The target is a BD-FAE-like domain-containing protein from Eubacteriales, with this sequence: MISKQITYNMDRENFSPVSAEGMKVIYGDRTDSFRATLIPNIVYVVRNRPLHLQLMKLISHEPDRRYPLIVYVQGSGFRKQEYFKPIPQLAQFVHEGYVVASVEYRYSDEGGVFPAQVQDLKAAIRYLRAHAGEYQIDPDRIALWGDSSGGHTVALAALSDGVEEFDTPEYKEQHSNVKCCVDFYGVFEFESMCETMTPELIQYFEGDPIEKLFGGPISEHQEEVKRANLAGYITRDKVIPPFLLVHGDEDAKVHFTQSVKFYNLLKDNGHSVEFYKVKGGGHGNRTWTPEVMGLVKEFLRAYL

Its site combines an exposed strand, a neighbouring helical surface and adjoining loops. The starting minibinder had 75 residues: VSYNEEKNEIEFSPEFLKFFIKLSLHDEDDDNPSPDLQKLKGLIKGAILKGAGEFEGVTFDELFKEMDELEEKYS

Backbone model:
């Protein structure tokens, strides 16, 4: 039996723009059917040289459409990054409708001592807010994500609103606050990191990365180290965005206790924090599982 | 995969993006990472360096041909 079809004689030109107070807008398309673009080598600030970010986003037919932003900092012991390296793993978030930006900071092995890294990350956030229309970014929905030294850098940026030492003059009309922060096996406290810095790790890094960050031994830089430790920025009355902490229990480079201390301090001061131990996870790929990626997606959907 | 010369941007089809994600999710061996994933990461690095003028002797077309061959292998 052939069903009867009804053809609408309805021209799209007869639609007028109609809105109602309190209505919500959703899109009828699927982000997994869009083309994507990688915009390489965006200069966001000039220090002793241009600093870059790499941005990946969907190509949309709707120029007014805005997407949430993930600002990612790749960990490198605060030294030279391979900031293009995270792009393949982060591509799944572009597919989900996020703009992703991988940010270069000043390297400690090029004279970028603390607080260069957090200063540069905050400048990058302000740059991206100032150019949000150009990149189809929703400037009110920005998350930070970083691993290792990048985990420290994003965590410090998220915790340190109003700290003048970490602000630089570029894009000063913009703020650098974020909606949430994802910290993968980041440094929490440098003194306890030094206690676990074995000769084998120093050889692996081709020098002590903590000494490079501070421009010398921490015993000679105690005030800088105190300002770099995350604990000093966590009090009950401070407004702190939600955190997701992920750490493998077999991490031989940043000990799991760094995230335990961070988790406990956030929790004990009444802040929103989720913490996952990855059994058998290390300082890399064994922690970056499909299950962990799913946890990040859930966290971002909840808070971004 | 193509290079947009007017915008200085690298463009991906939705099919290539799905392959990219699929390959990134199937690397289960930390001690012996997937050779194809490492090759893809290297090709992306090459494209970024090429866009910065820091990668001579290779064209975008050559890099993208290798990316397309990786995708075809998984078709």

Binder residues 9–12 lay along target R35–I39, while two binder helices covered the surface around target F84, P88, A91 and H95. All structures and binding effects here were computed, not measured. Each design was compared with the parent sequence, meaning the best one so far.

The first design, S24Y, scored about level with the parent sequence. In the first helix, serine had hydrogen-bonded to the backbone of target P88. Tyrosine instead rested against P88 and Q89 and hydrogen-bonded to target Q89 and N285. The exchange was apparently even, and serine stayed.

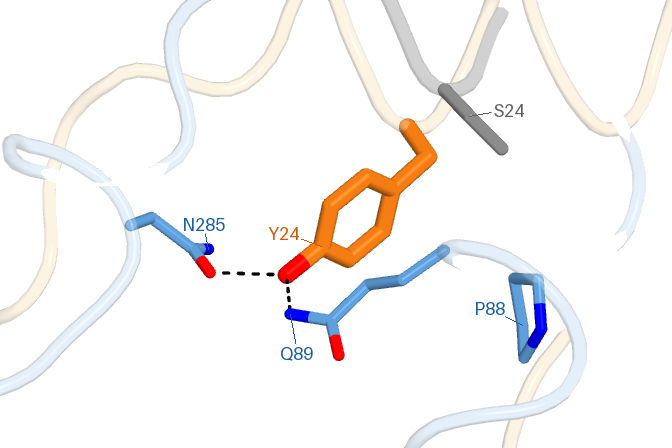
S24Y is shown with the old side chain gray, the new one orange, and target P88, Q89 and N285 blue. Throughout, dashed lines are the polar contacts of just the one model drawn; a bond that most other predictions lack is treated as absent in the text.

D27V brought a predicted gain and was carried forward. This loop aspartate had no steady target contact, whereas valine touched target R286 and T289; binder F20 also reached target M56. Removing one charge from a very acidic binder loop may have mattered more than the new packing.

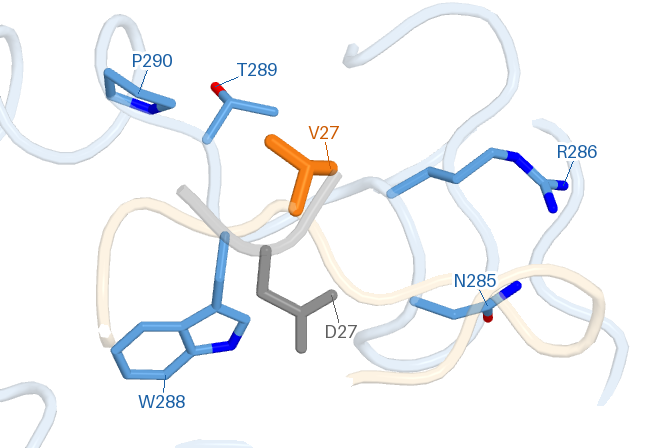
D27V is shown near target N285, R286, W288, T289 and P290.

L37P scored far below the parent sequence and was dropped. The leucine, in the second helix, had only grazed target P88, yet the variant could not be placed reliably on the target. Proline lacks the backbone hydrogen-bond donor that helices use, so it probably disturbed the binder's own structure.

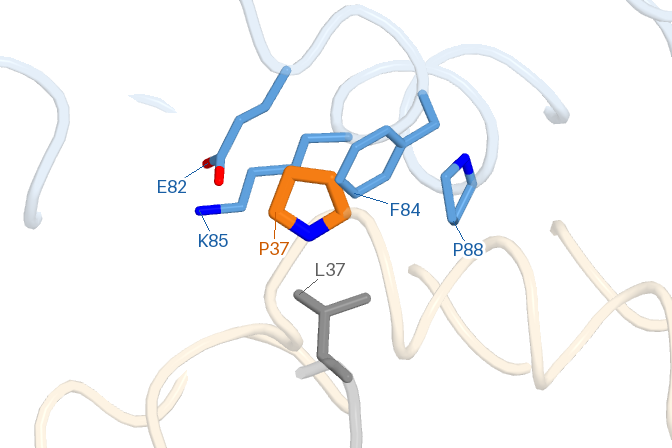
L37P is laid onto the earlier design's pose, beside target E82, F84, K85 and P88.

K18R and F20Y, made together in the first helix, gave a predicted loss. Arginine kept the contact with target H95 and added a hydrogen bond to the backbone of target D32. Tyrosine retained target P88 but lost M56 and A91, and the salt bridge from binder D29 to target R286 also disappeared. A hydroxyl may have suited that nonpolar patch poorly, but this design could not separate the edits. Neither was kept.

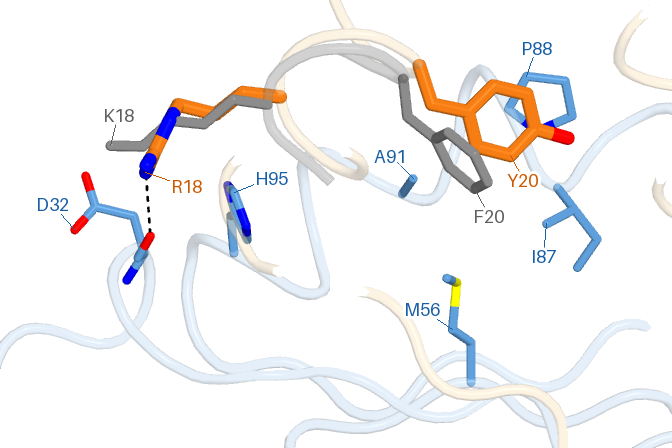
K18R and F20Y are shown with target D32, M56, I87, P88, A91 and H95.

The pair L25F and K41Q scored above the parent sequence, and both were kept. In the first helix, L25 had touched only target P290, while phenylalanine spread across T289, P290 and M293. In the second, glutamine preserved lysine's contacts with target K85 and P88, added F84 and hydrogen-bonded to the K85 backbone. Broader nonpolar coverage could have helped, as could removing a positive charge beside a target lysine, but neither edit was tested alone.

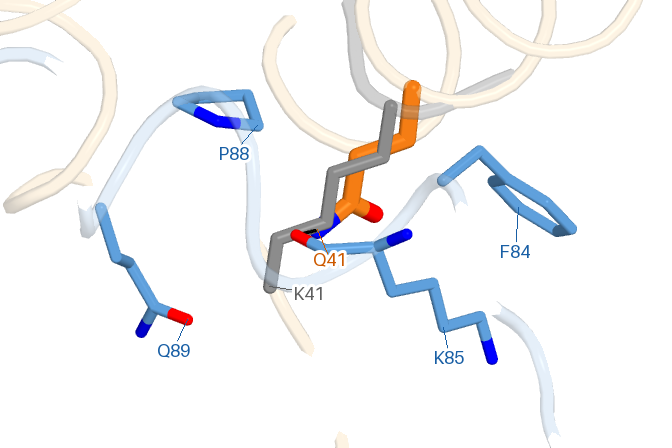
K41Q is shown among target F84, K85, P88 and Q89.

With E9W, the prediction was essentially unchanged, so glutamate remained. This strand residue had hydrogen-bonded to target T37 and leaned on I39. Tryptophan lay against both without the hydrogen bond, suggesting that a large ring offered no net advantage here.

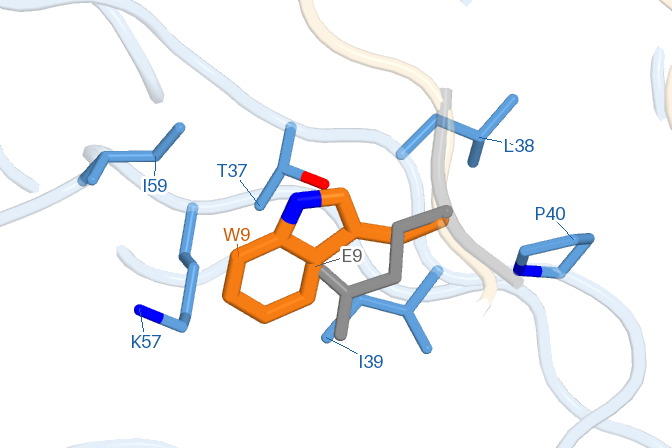
E9W is shown with target T37, I39 and their neighbours.

D29Q scored below the parent sequence and was set aside. The backbone of this loop aspartate had hydrogen-bonded to target N285, whereas glutamine found no lasting partner. Binder V27 also lost its contact with N285, and binder D30 its contact with target G282. Aspartate may have helped hold the loop in a shape that fitted the target.

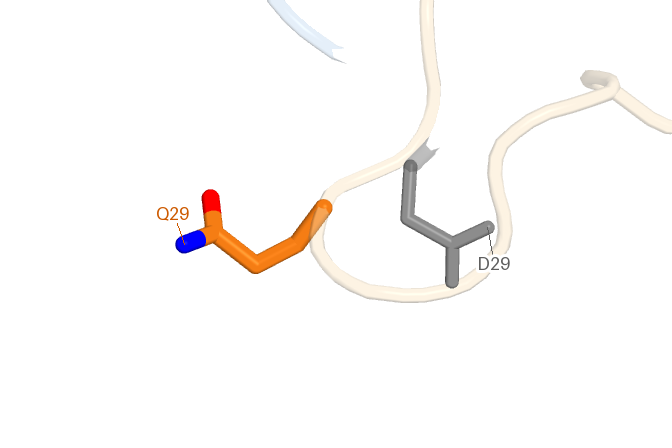
D29Q is shown with the old binder laid onto the new pose and no target residue close enough to draw.

F20M produced a predicted gain and entered the parent sequence. Phenylalanine had sat against target P88 and A91, which methionine only brushed, while binder L17 gained a contact with target A36. These contacts did not readily explain the result. Perhaps a flexible, nonpolar side chain let the first helix settle more comfortably.

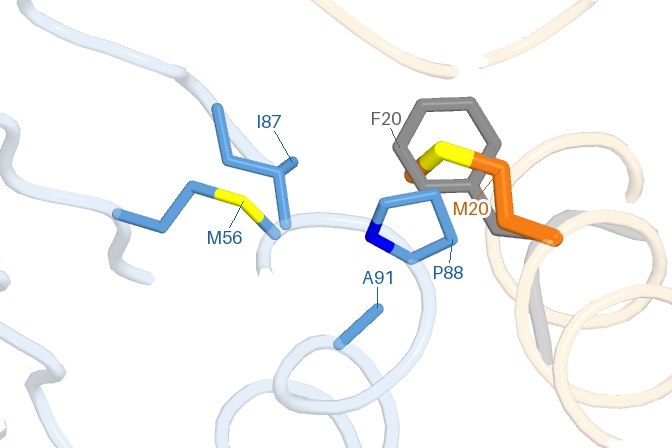
F20M is shown beside target M56, I87, P88 and A91.

I48W led to a predicted loss, and isoleucine stayed. From the second helix, it had nestled against target L38, P40 and Y83. Tryptophan added target N41 and F84, with hydrogen bonds to N41 and the P40 backbone, but gave up L38. Binder Q41 also lost its packing against target F84 and P88, so the bulky ring may have displaced the helix.

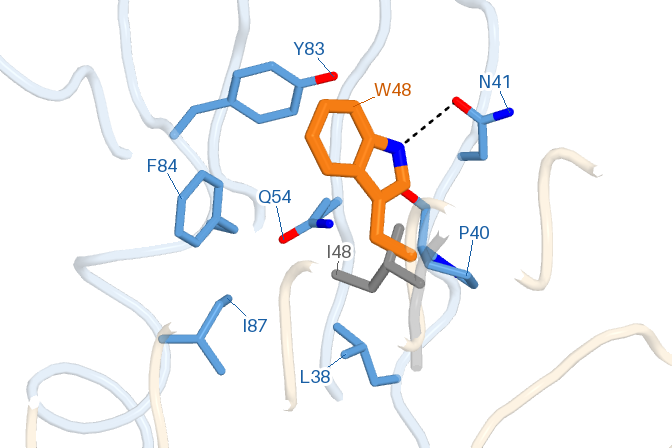
I48W is shown with target L38, P40, N41, Y83, F84 and nearby residues.

The M20Y design scored below the parent sequence, which kept methionine. Tyrosine replaced light contact with target P88 and A91 by firmer contact with I87 and P88. However, binder L40 and Q41 both lost P88, and binder I44 lost I87. The ring seemed to crowd the second helix off a surface that both helices shared.

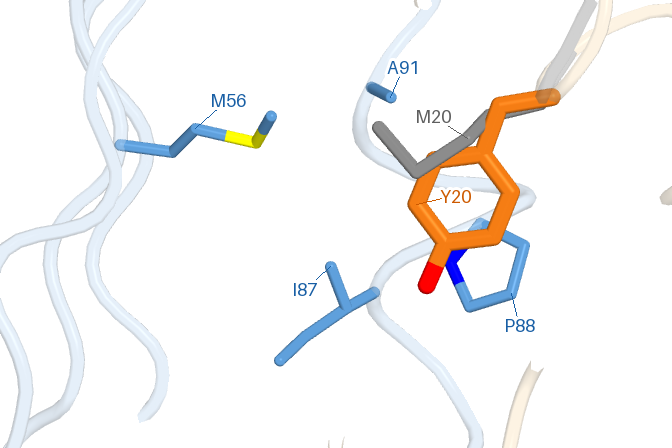
M20Y is shown beside target M56, I87, P88 and A91.

V27H made no appreciable difference and was not adopted. By this stage valine touched target N285, and histidine did the same. The backbone of binder N32 gained a hydrogen bond to N285, while binder P14 and K18 lost target S33 and H95, respectively, in changes that may have cancelled out.

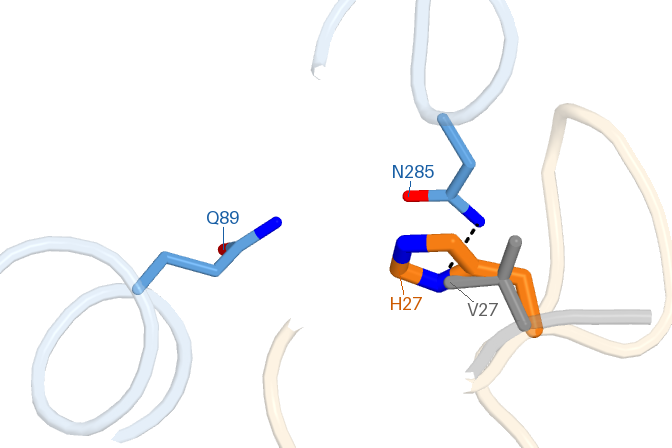
V27H is shown near target Q89 and N285.

V27N scored on a par with the parent sequence, leaving valine in place. Asparagine maintained the contact with target N285 and added a hydrogen bond to it. Since valine, histidine and asparagine fared alike, the earlier predicted gain at this position plausibly came from removing aspartate.

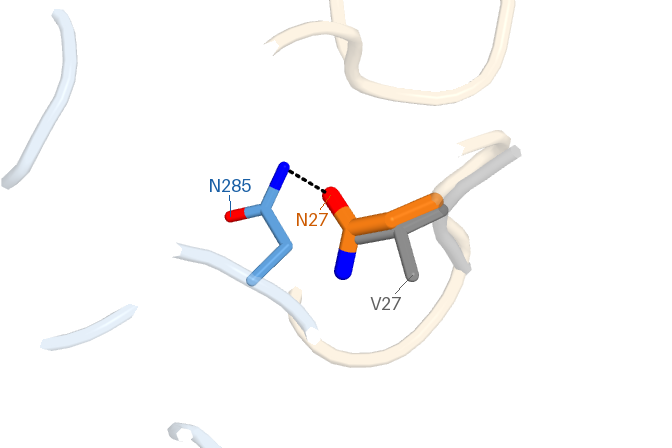
V27N is shown next to target N285.

D29Q, now tried in a parent sequence carrying M20, again gave a predicted loss and was discarded. The backbone hydrogen bond to target N285 vanished, and glutamine merely skimmed target R286. Binder D31 took over contacts with target G282 and H283 from binder D30, which also lost its packing against target G284. This suggested that the loop had slipped along the site.

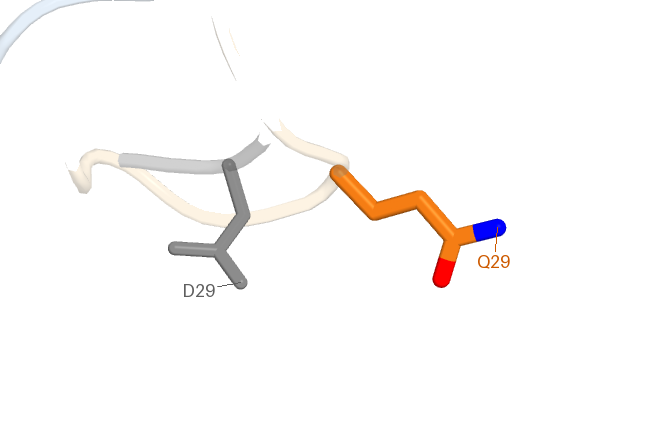
D29Q is shown with no target residue near enough to be drawn.

I48R scored below the parent sequence and was not retained. Arginine preserved the contacts with target P40 and Y83 and formed hydrogen bonds to N41 but, like tryptophan, lost L38. Both results suggested that a compact nonpolar fit against target L38 was worth more than added hydrogen bonds nearby.

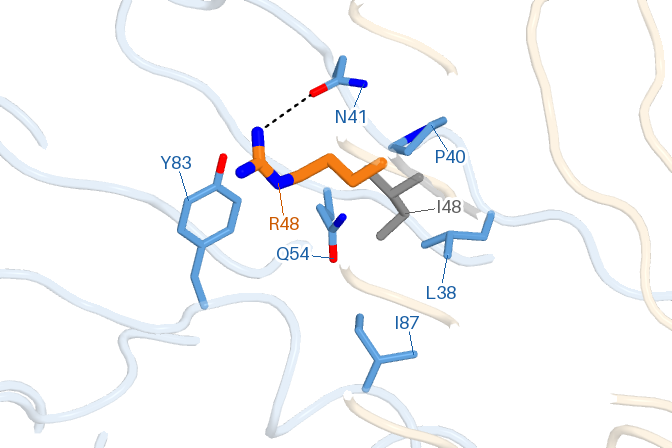
I48R is shown among target L38, P40, N41, Q54, Y83 and I87.

I44L left the prediction about where it was, and isoleucine remained. Both isomers reached from the second helix to target I87 and P88, and binder M20 settled closer to target A91 in the variant. The position appeared indifferent to where the side chain branched.

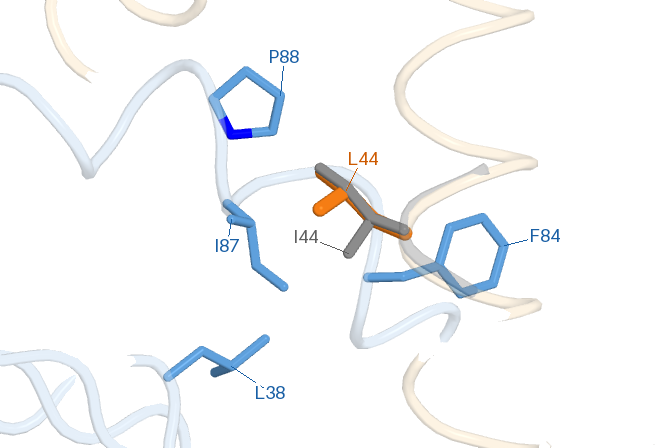
I44L is shown with target L38, F84, I87 and P88.

The best design overall carried F20M, L25F, D27V and K41Q. It scored far above the start and had a confidently predicted interface. Its sequence was: VSYNEEKNEIEFSPEFLKFMIKLSFHVEDDDNPSPDLQKLQGLIKGAILKGAGEFEGVTFDELFKEMDELEEKYS

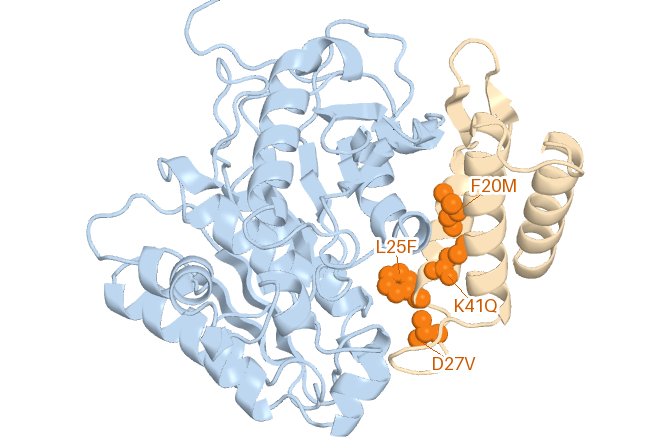
The final complex is shown with the target pale blue, the binder pale orange and the side chains that differ from the start as orange spheres.

For this target, the predictions favored a binder that covered the strand, the helical surface and the adjoining loop. Along the strand, binder I10 and F12 paired backbone to backbone with target L38 and A36, and binder E11 formed a salt bridge with target R35. These positions were never varied, while neighbouring position 9 accepted glutamate or tryptophan.

Over the helical surface, the predictions favored mostly nonpolar side chains that left room for one another. Binder L17 and I21 covered target A91 and H95, methionine did better than either aromatic residue at 20, and isoleucine or leucine served at 44. Isoleucine at 48 reached target L38. Phenylalanine at 25, against target P290 and M293, and neutral glutamine at 41, beside target K85, were favored as a pair.

In the binder's loop, the preference was for an uncharged residue at 27 and aspartate at 29, with D30 hydrogen-bonding to the backbone of target H283–R286 and D31 pairing with target K253. The predictions argued against proline at 37, tyrosine at 20, glutamine at 29, and tryptophan or arginine at 48, even where the replacement made new contacts of its own.